Tuning a minibinder against deoxyribose-phosphate aldolase

The target was deoxyribose-phosphate aldolase from Corynebacterium, possibly one domain of it: MEEVRSQSAGQHRVLVSPHHVLAAEGAEHVIAVAGYPTGRHHSLVKAAEARLAVQSGAAEVWVAVDALLGDATSLLSELVTLREACPLPVRLGLILPEYPALPVVEYVRAAEQAGYQCLIETGSVVSDDEAPDTQLSIESL

The starting design was an 87-residue minibinder: SSNYRFILEFDPKKKRFFLLQLKFDKEKGEYVVVSKIRQRPKGNLKEDAKRIIDEASILTKKEKERLRSLLYLVNENGGFTLEAERN

This is the structural model for those sequences.
Amino acid sequence: MEEVRSQSAGQHRVLVSPHHVLAAEGAEHVIAVAGYPTGRHHSLVKAAEARLAVQSGAAEVWVAVDALLGDATSLLSELVTLREACPLPVRLGLILPEYPALPVVEYVRAAEQAGYQCLIETGSVVSDDEAPDTQLSIESL
Amino acid sequence: SSNYRFILEFDPKKKRFFLLQLKFDKEKGEYVVVSKIRQRPKGNLKEDAKRIIDEASILTKKEKERLRSLLYLVNENGGFTLEAERN
Repeated sequence: MEEVRSQSAGQHRVLVSPHHVLAAEGAEHVIAVAGYPTGRHHSLVKAAEARLAVQSGAAEVWVAVDALLGDATSLLSELVTLREACPLPVRLGLILPEYPALPVVEYVRAAEQAGYQCLIETGSVVSDDEAPDTQLSIESL
Repeated sequence: SSNYRFILEFDPKKKRFFLLQLKFDKEKGEYVVVSKIRQRPKGNLKEDAKRIIDEASILTKKEKERLRSLLYLVNENGGFTLEAERN
């Protein structure tokens, strides 16, 4: 907790684990991750930690999903579960897996259908020249 | 103090907006990109730029106000760059 408070001091926006949201209250915009880094958590566990993070003051949640999930319907169902746990105006972002079993277009479609606001990548998942056909913003970490 | 620079750019060849956050790196003596957000245009570039500014969580109210005041520089027929600083 003390380390999180020190790192968030004087920052406008911070990204924290869901347990650390209160320690980051000095930032003007707190983003909590759910299921990060592996995404291999039960959807209801991710939903619960996301909901608690929002109740502690997070304005935005970034959702990690299991890269090995090969079923687009299950992906959409999970994203909807998180949307329902974190109603608007809470912003949701989908963290794109680097080496997904599903094509990237399926993640984009699911995020759009579930009412997410952005996509997040931690590598070169989406080419600047061949960005997916989406109106969602894409943030590169 | 933290010195950040924010650049909203439209690249007409890529048909993409880029919102860049740059931080001054004292060891290199130069600004380095620490965050990049990209988005394709939806329609009118000025309206798109305003929406991107209004929705960007990396921007404070002061930076949003500064970038909004520069919207008259938007070039509907080519590229443009808008810039704000945080001290």

The binder's third strand, residues 35 to 39, paired with the target's C-terminal strand, Ile138 to Ser140, beside an acidic target loop carrying Asp128 and Asp133. A binder loop, residues 57 to 60, lay against the target's His12, Arg13 and His29. All structures and binding effects here were computed, and none was measured in a laboratory. Each variant was made from, and compared with, the best design so far, called the reference.

The first variant was Ser2Glu, at a binder loop serine with no lasting target contact. It was predicted to be neutral, and the starting design remained the reference. The glutamate found no steady partner either.

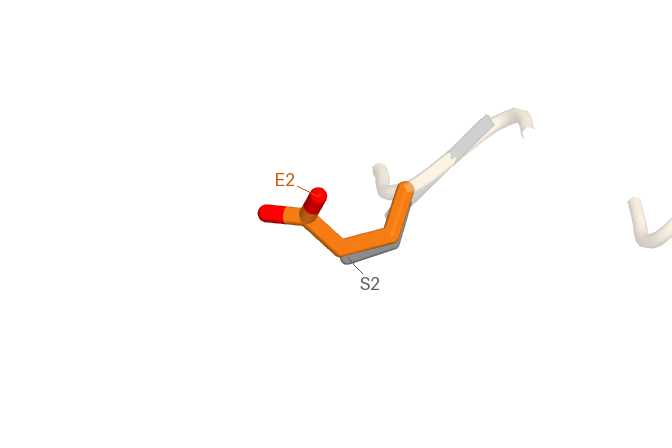
Ser2Glu, with the old side chain gray and the new one orange; target residues, blue in other close-ups, are too distant to appear. Here and below, any dashes link polar atoms that lie close in one sampled model; a bond that most other predictions lack is treated as absent in the text.

Ser35Arg changed a third-strand serine that hydrogen-bonded to the target's Glu139. The mutation was predicted to strengthen binding and entered the reference. The arginine formed a salt bridge with Glu139 and rested against it and target Leu141, despite the nearby positive charge of target Arg13. Elsewhere, binder Lys14 met target Asp128. A longer side chain probably covered Glu139 better than serine could.

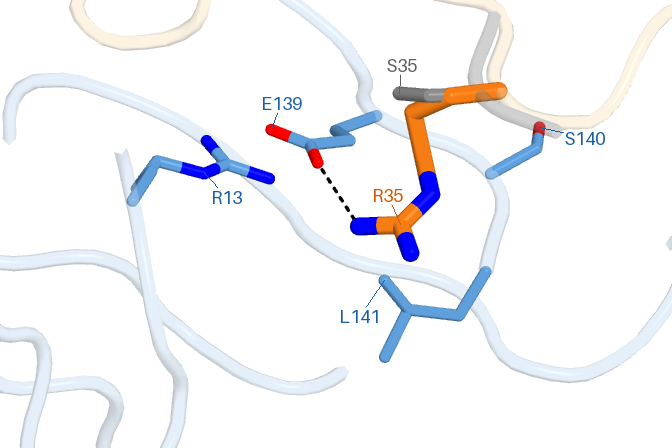
Ser35Arg with the target's Arg13, Glu139, Ser140 and Leu141.

Next came Ile37Asn with Pro41Arg. The strand isoleucine had leaned on target Glu139, while the loop proline only grazed target Gln135. The pair was predicted to be severely damaging and was dropped. The binder could no longer be placed reliably, so there were no new contacts to interpret. Losing a nonpolar strand residue or a rigid proline could each have contributed.

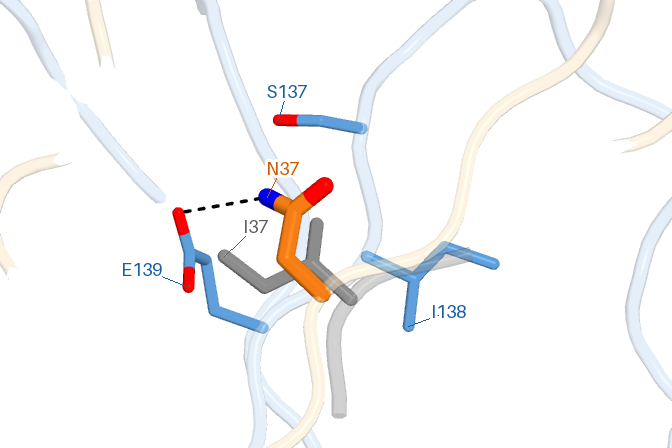
Ile37Asn with the target's Ser137, Ile138 and Glu139.

Ile37Met and Ile58Glu replaced the isoleucines lying against the target's Glu139 and Arg13, respectively. This variant was computed to be highly unfavorable. Met37 shifted to target Ser137, while Glu58 made a salt bridge with Arg13 but also approached the negative Glu139. Repulsion and altered packing may have outweighed the new ion pair, though the two mutations' effects could not be separated.

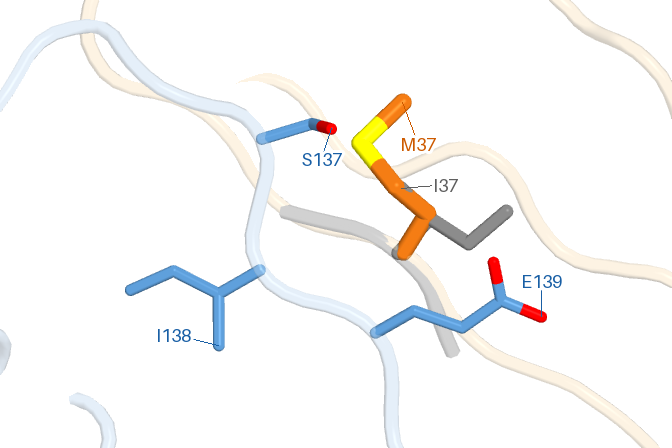
Ile37Met beside target residues Ser137, Ile138 and Glu139.

Lys36Phe was combined with Leu59Ile. The strand lysine had a salt bridge to target Asp128 and backbone pairing with target Ser140, and the loop leucine's backbone bonded to target His12. Binding was predicted to weaken greatly. Both backbone links survived, and Phe36 settled against the target's Ser124 and terminal strand, but the lysine's salt bridge was gone and binder Arg38 lost its hydrogen bonds to target Val126 and Ser140. The ring may have disturbed this polar network, although Ile59 could share the blame.

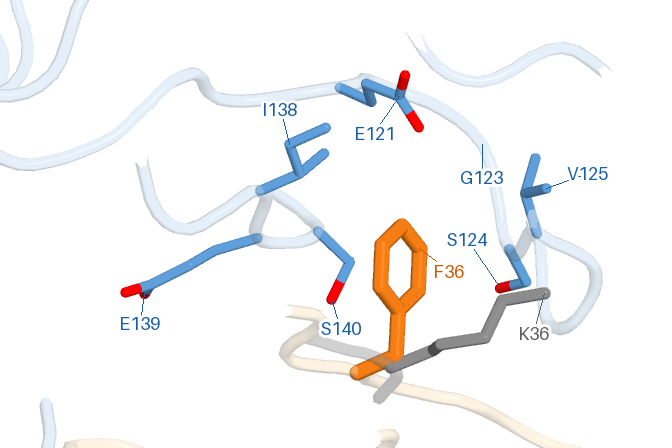
Lys36Phe among target residues including Ser124, Ile138, Glu139 and Ser140.

Ile58Phe, made alone, changed the loop residue resting on target Arg13. It was predicted to be strongly deleterious. The phenylalanine still met Arg13, and binder Gln39 gained a bond to the backbone of target Gln135, but binder Arg35 lost touch with target Leu141. Perhaps the ring was too bulky for this spot.

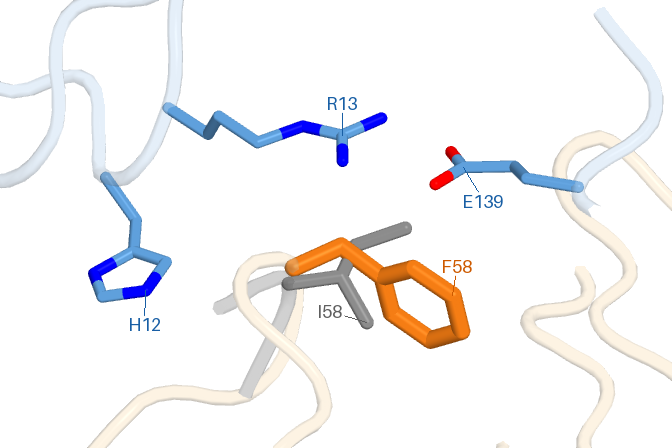
Ile58Phe with the target's His12, Arg13 and Glu139.

Ile58Met exchanged the same isoleucine on Arg13 for a flexible, unbranched chain. The result was computed to be very unfavorable, leaving the reference unchanged. Methionine kept the Arg13 contact, and the Gln39 bond appeared again, so the contacts did not explain the loss. The position may be sensitive to side-chain shape.

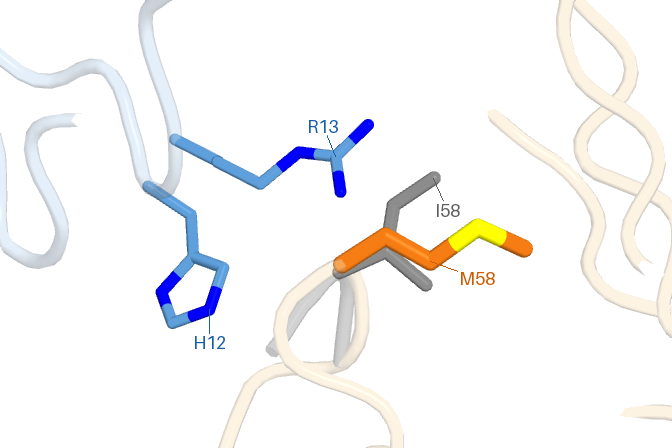
Ile58Met beside the target's His12 and Arg13.

The following variant joined Arg16Leu and Ser57Thr. Arg16, on the binder's second strand, had only brushed target Ala131 and Pro132. Ser57, in the loop, hydrogen-bonded to target His12 and Arg13 and lay against His29. The pair was predicted to be beneficial, and both mutations were carried forward with Arg35. Leu16 nestled against target Asp128 and Ala131, while Thr57 kept the serine's contacts and also reached target Arg91. Binder Arg40 gained hydrogen bonds to the backbone of Ala131 and Pro132. Threonine adds a methyl group while keeping a hydroxyl, and closer packing at either position could account for the gain.

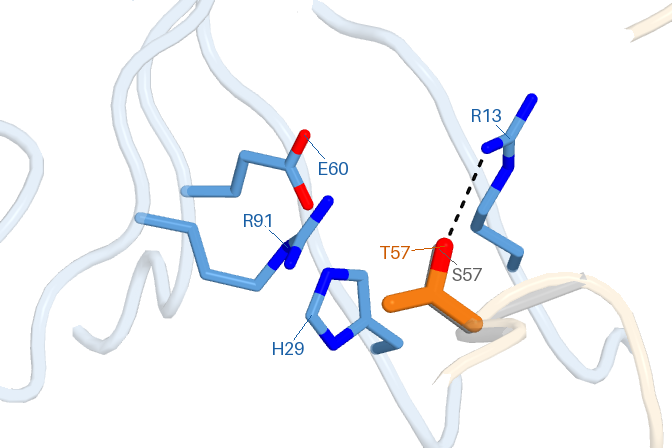
Ser57Thr with the target's Arg13, His29, Glu60 and Arg91.

Ser2Asp revisited the serine near the binder's N terminus, which still had no steady partner. It was predicted to be neutral and was not kept. The aspartate merely skimmed target Gln11, probably too lightly to matter.

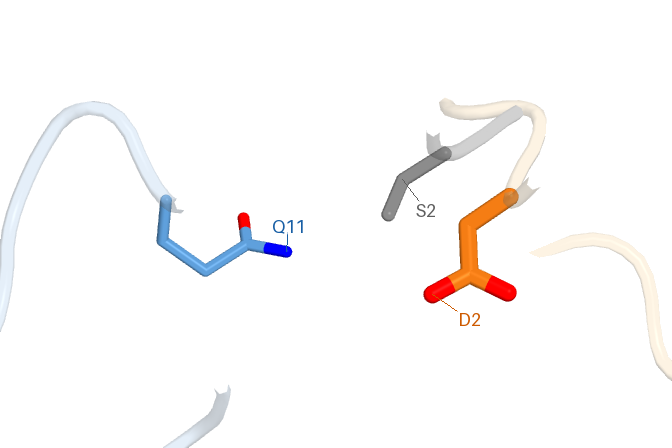
Ser2Asp near the target's Gln11.

Arg40Met replaced the loop arginine that lay on target Ala131 and bonded to the backbone there and at Pro132. The mutation was predicted to be tolerated, with no gain over the reference. Methionine gave up those bonds and leaned on target Asp133, which may have compensated.

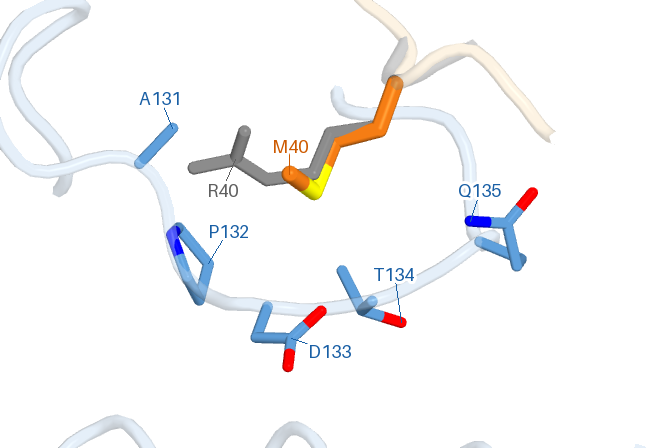
Arg40Met along the target loop from Ala131 to Gln135.

Arg35Leu came with Arg51Lys. Arg35 had been ion-paired with target Glu139 and in contact with Leu141, whereas Arg51, in the binder's first helix, hardly reached target Gln135. Predicted binding was essentially unchanged, and neither mutation was retained. Leu35 still covered Glu139, and Lys51 had no lasting contact. This suggested that packing at position 35 might serve even without a salt bridge.

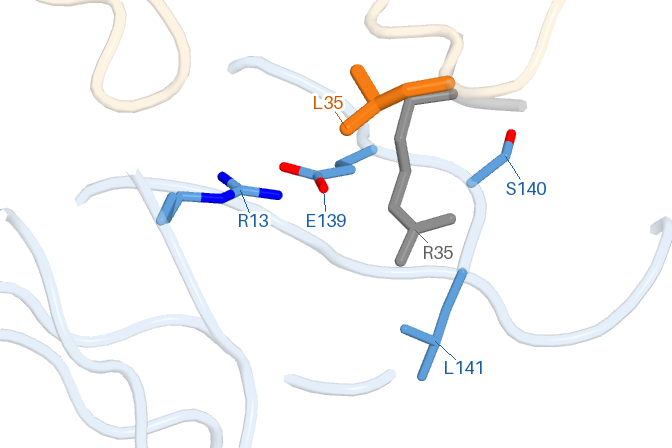
Arg35Leu with the target's Arg13, Glu139, Ser140 and Leu141.

Tyr4Phe removed a hydroxyl from a first-strand residue that had no regular contact with the target. It was computed to be neutral, so the reference stood. The phenylalanine likewise stayed out of the interface, the likely reason for the lack of effect.

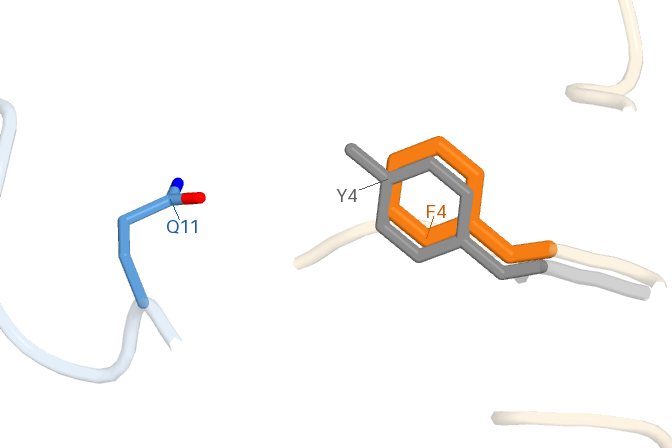
Tyr4Phe with the target's Gln11.

Phe18His and Ile58Leu altered a second-strand ring lying on target Asp128 and the isoleucine against target Arg13. Together they were predicted to be tolerated, without displacing the reference. His18 hydrogen-bonded to Asp128 and Leu58 stayed on Arg13, while binder Leu16 lost contact with target Ala131. Being branched and the same size as isoleucine, leucine may have fitted where phenylalanine and methionine did not, although it was never tried alone.

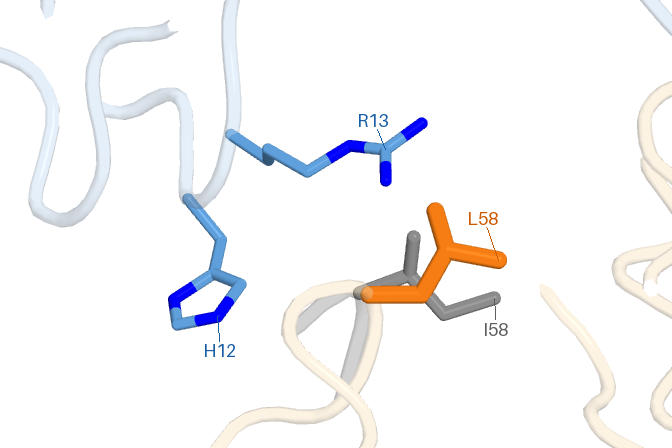
Ile58Leu beside the target's His12 and Arg13.

Lys36Arg was paired with Arg86Met. The lysine engaged target Asp128 and Ser140, and the fourth-strand arginine made only glancing contact with target His12. This variant was predicted to be neutral and was set aside. Arg36 preserved the salt bridge and backbone pairing, Met86 had no steady partner, and binder Arg38 lost its packing against target Ile138. Conserving the positive charge at position 36 probably kept the disturbance small.

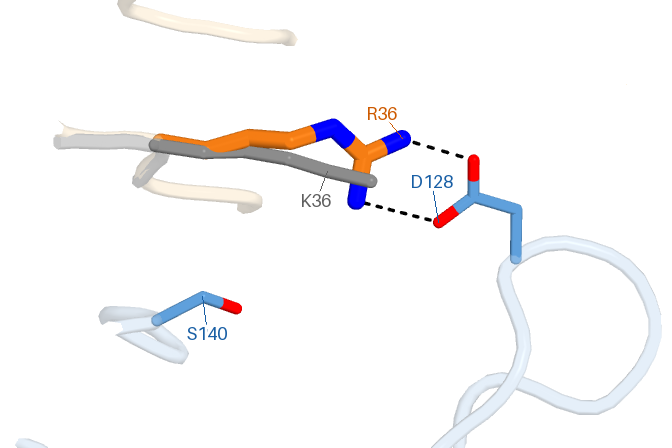
Lys36Arg with the target's Asp128 and Ser140.

Ser1Ala and Leu59Ala changed the binder's first residue, which had no stable contact, and the leucine whose backbone bonded to target His12. The two were predicted to be tolerated but were not adopted. Ala1 just reached target Gly10, and Ala59 kept the His12 bond, which presumably did not need a large side chain.

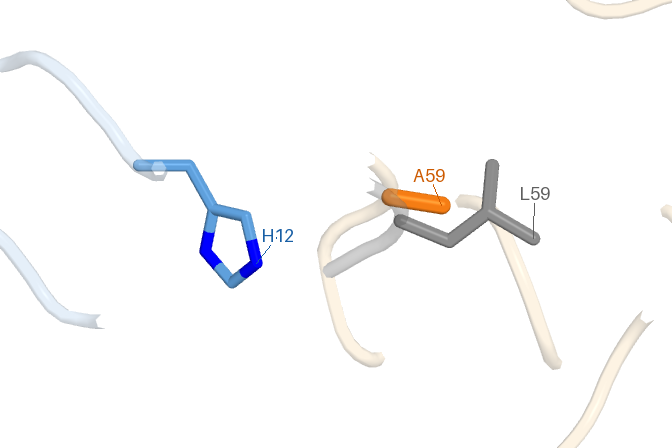
Leu59Ala next to the target's His12.

Arg35Lys with Leu59Met returned to the arginine on target Glu139 and Leu141 and the leucine at target His12. The computed effect was neutral, and the reference stayed. Lys35 kept the packing and salt bridge with Glu139 and bonded to the backbone of target Ser140, while binder Lys36 lost its own backbone bond there. Met59 retained the link to His12. The gains and losses may have roughly cancelled.

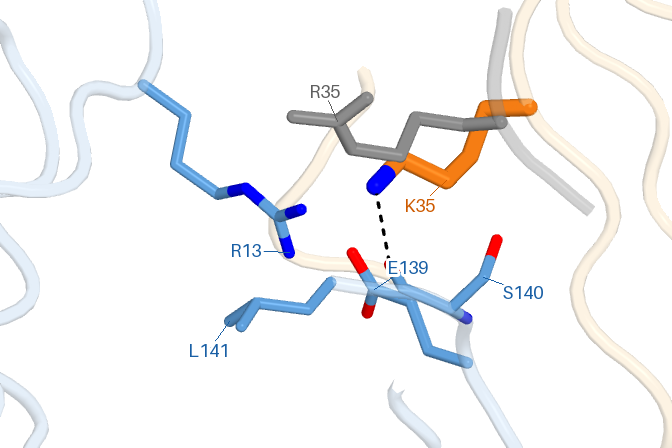
Arg35Lys with the target's Arg13, Glu139, Ser140 and Leu141.

Arg40Glu reversed the charge of the residue bonded to the backbone of target Ala131 and Pro132. It was predicted to be severely deleterious, and no dependable bound arrangement emerged. Since uncharged methionine had been tolerated here, the likelier cause was repulsion from the target's acidic loop, rather than loss of the arginine itself.

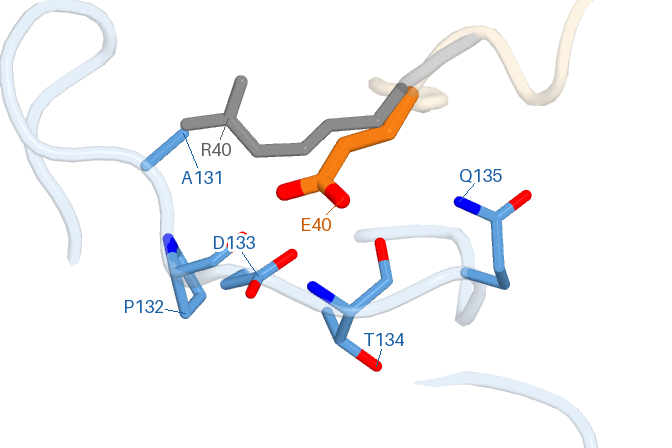
Arg40Glu, laid onto the reference's pose, with target residues Ala131 to Gln135.

Leu59Tyr put an aromatic ring on the loop residue whose backbone bonded to target His12. The mutation was predicted to weaken binding and was not kept. Tyr59 lost that bond and scarcely met His12, and binder Arg35 parted from target Leu141. The large ring may have shifted the loop in a way that alanine and methionine had not.

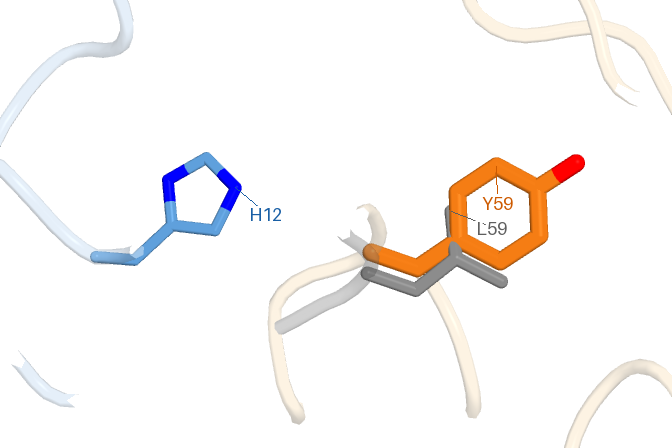
Leu59Tyr next to the target's His12.

The best design overall carried Ser35Arg, Arg16Leu and Ser57Thr, a combination predicted to be highly advantageous over the start, with a confidently modelled interface. Its sequence was: SSNYRFILEFDPKKKLFFLLQLKFDKEKGEYVVVRKIRQRPKGNLKEDAKRIIDEATILTKKEKERLRSLLYLVNENGGFTLEAERN

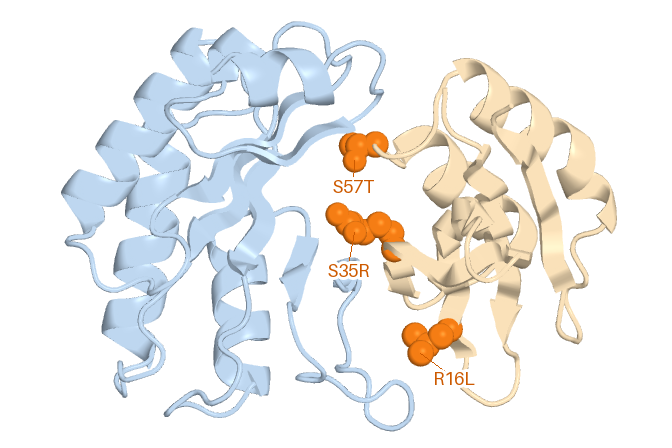
The final complex, with the target pale blue, the binder pale orange, and the side chains from Arg16Leu, Ser35Arg and Ser57Thr as orange spheres.

The predictions favored a binder that paired its third strand with the target's terminal strand and offered positive side chains to the acids nearby. Binder position 35 suited a side chain long enough to cover target Glu139: arginine or, in paired mutations, lysine or leucine. Position 36 suited lysine or arginine facing target Asp128. Binder Arg38, never mutated, bridged target Glu121 and Asp128, while binder Lys14, Leu16 and Phe18 also gathered around Asp128. Position 40 accepted arginine or methionine. At the other patch, the favored binder loop had threonine at 57, which arrived together with Leu16, a branched aliphatic residue at 58 against target Arg13, and a backbone at 59 able to reach target His12.

The predictions argued against glutamate at binder position 40, phenylalanine or methionine at 58, and tyrosine at 59. Replacing Ile37, or introducing Arg41, Phe36, Glu58 or Ile59, also looked risky, though these were tried only in pairs. Mutations near the binder's ends made little predicted difference, and a new salt bridge or a broader contact did not by itself ensure stronger predicted binding.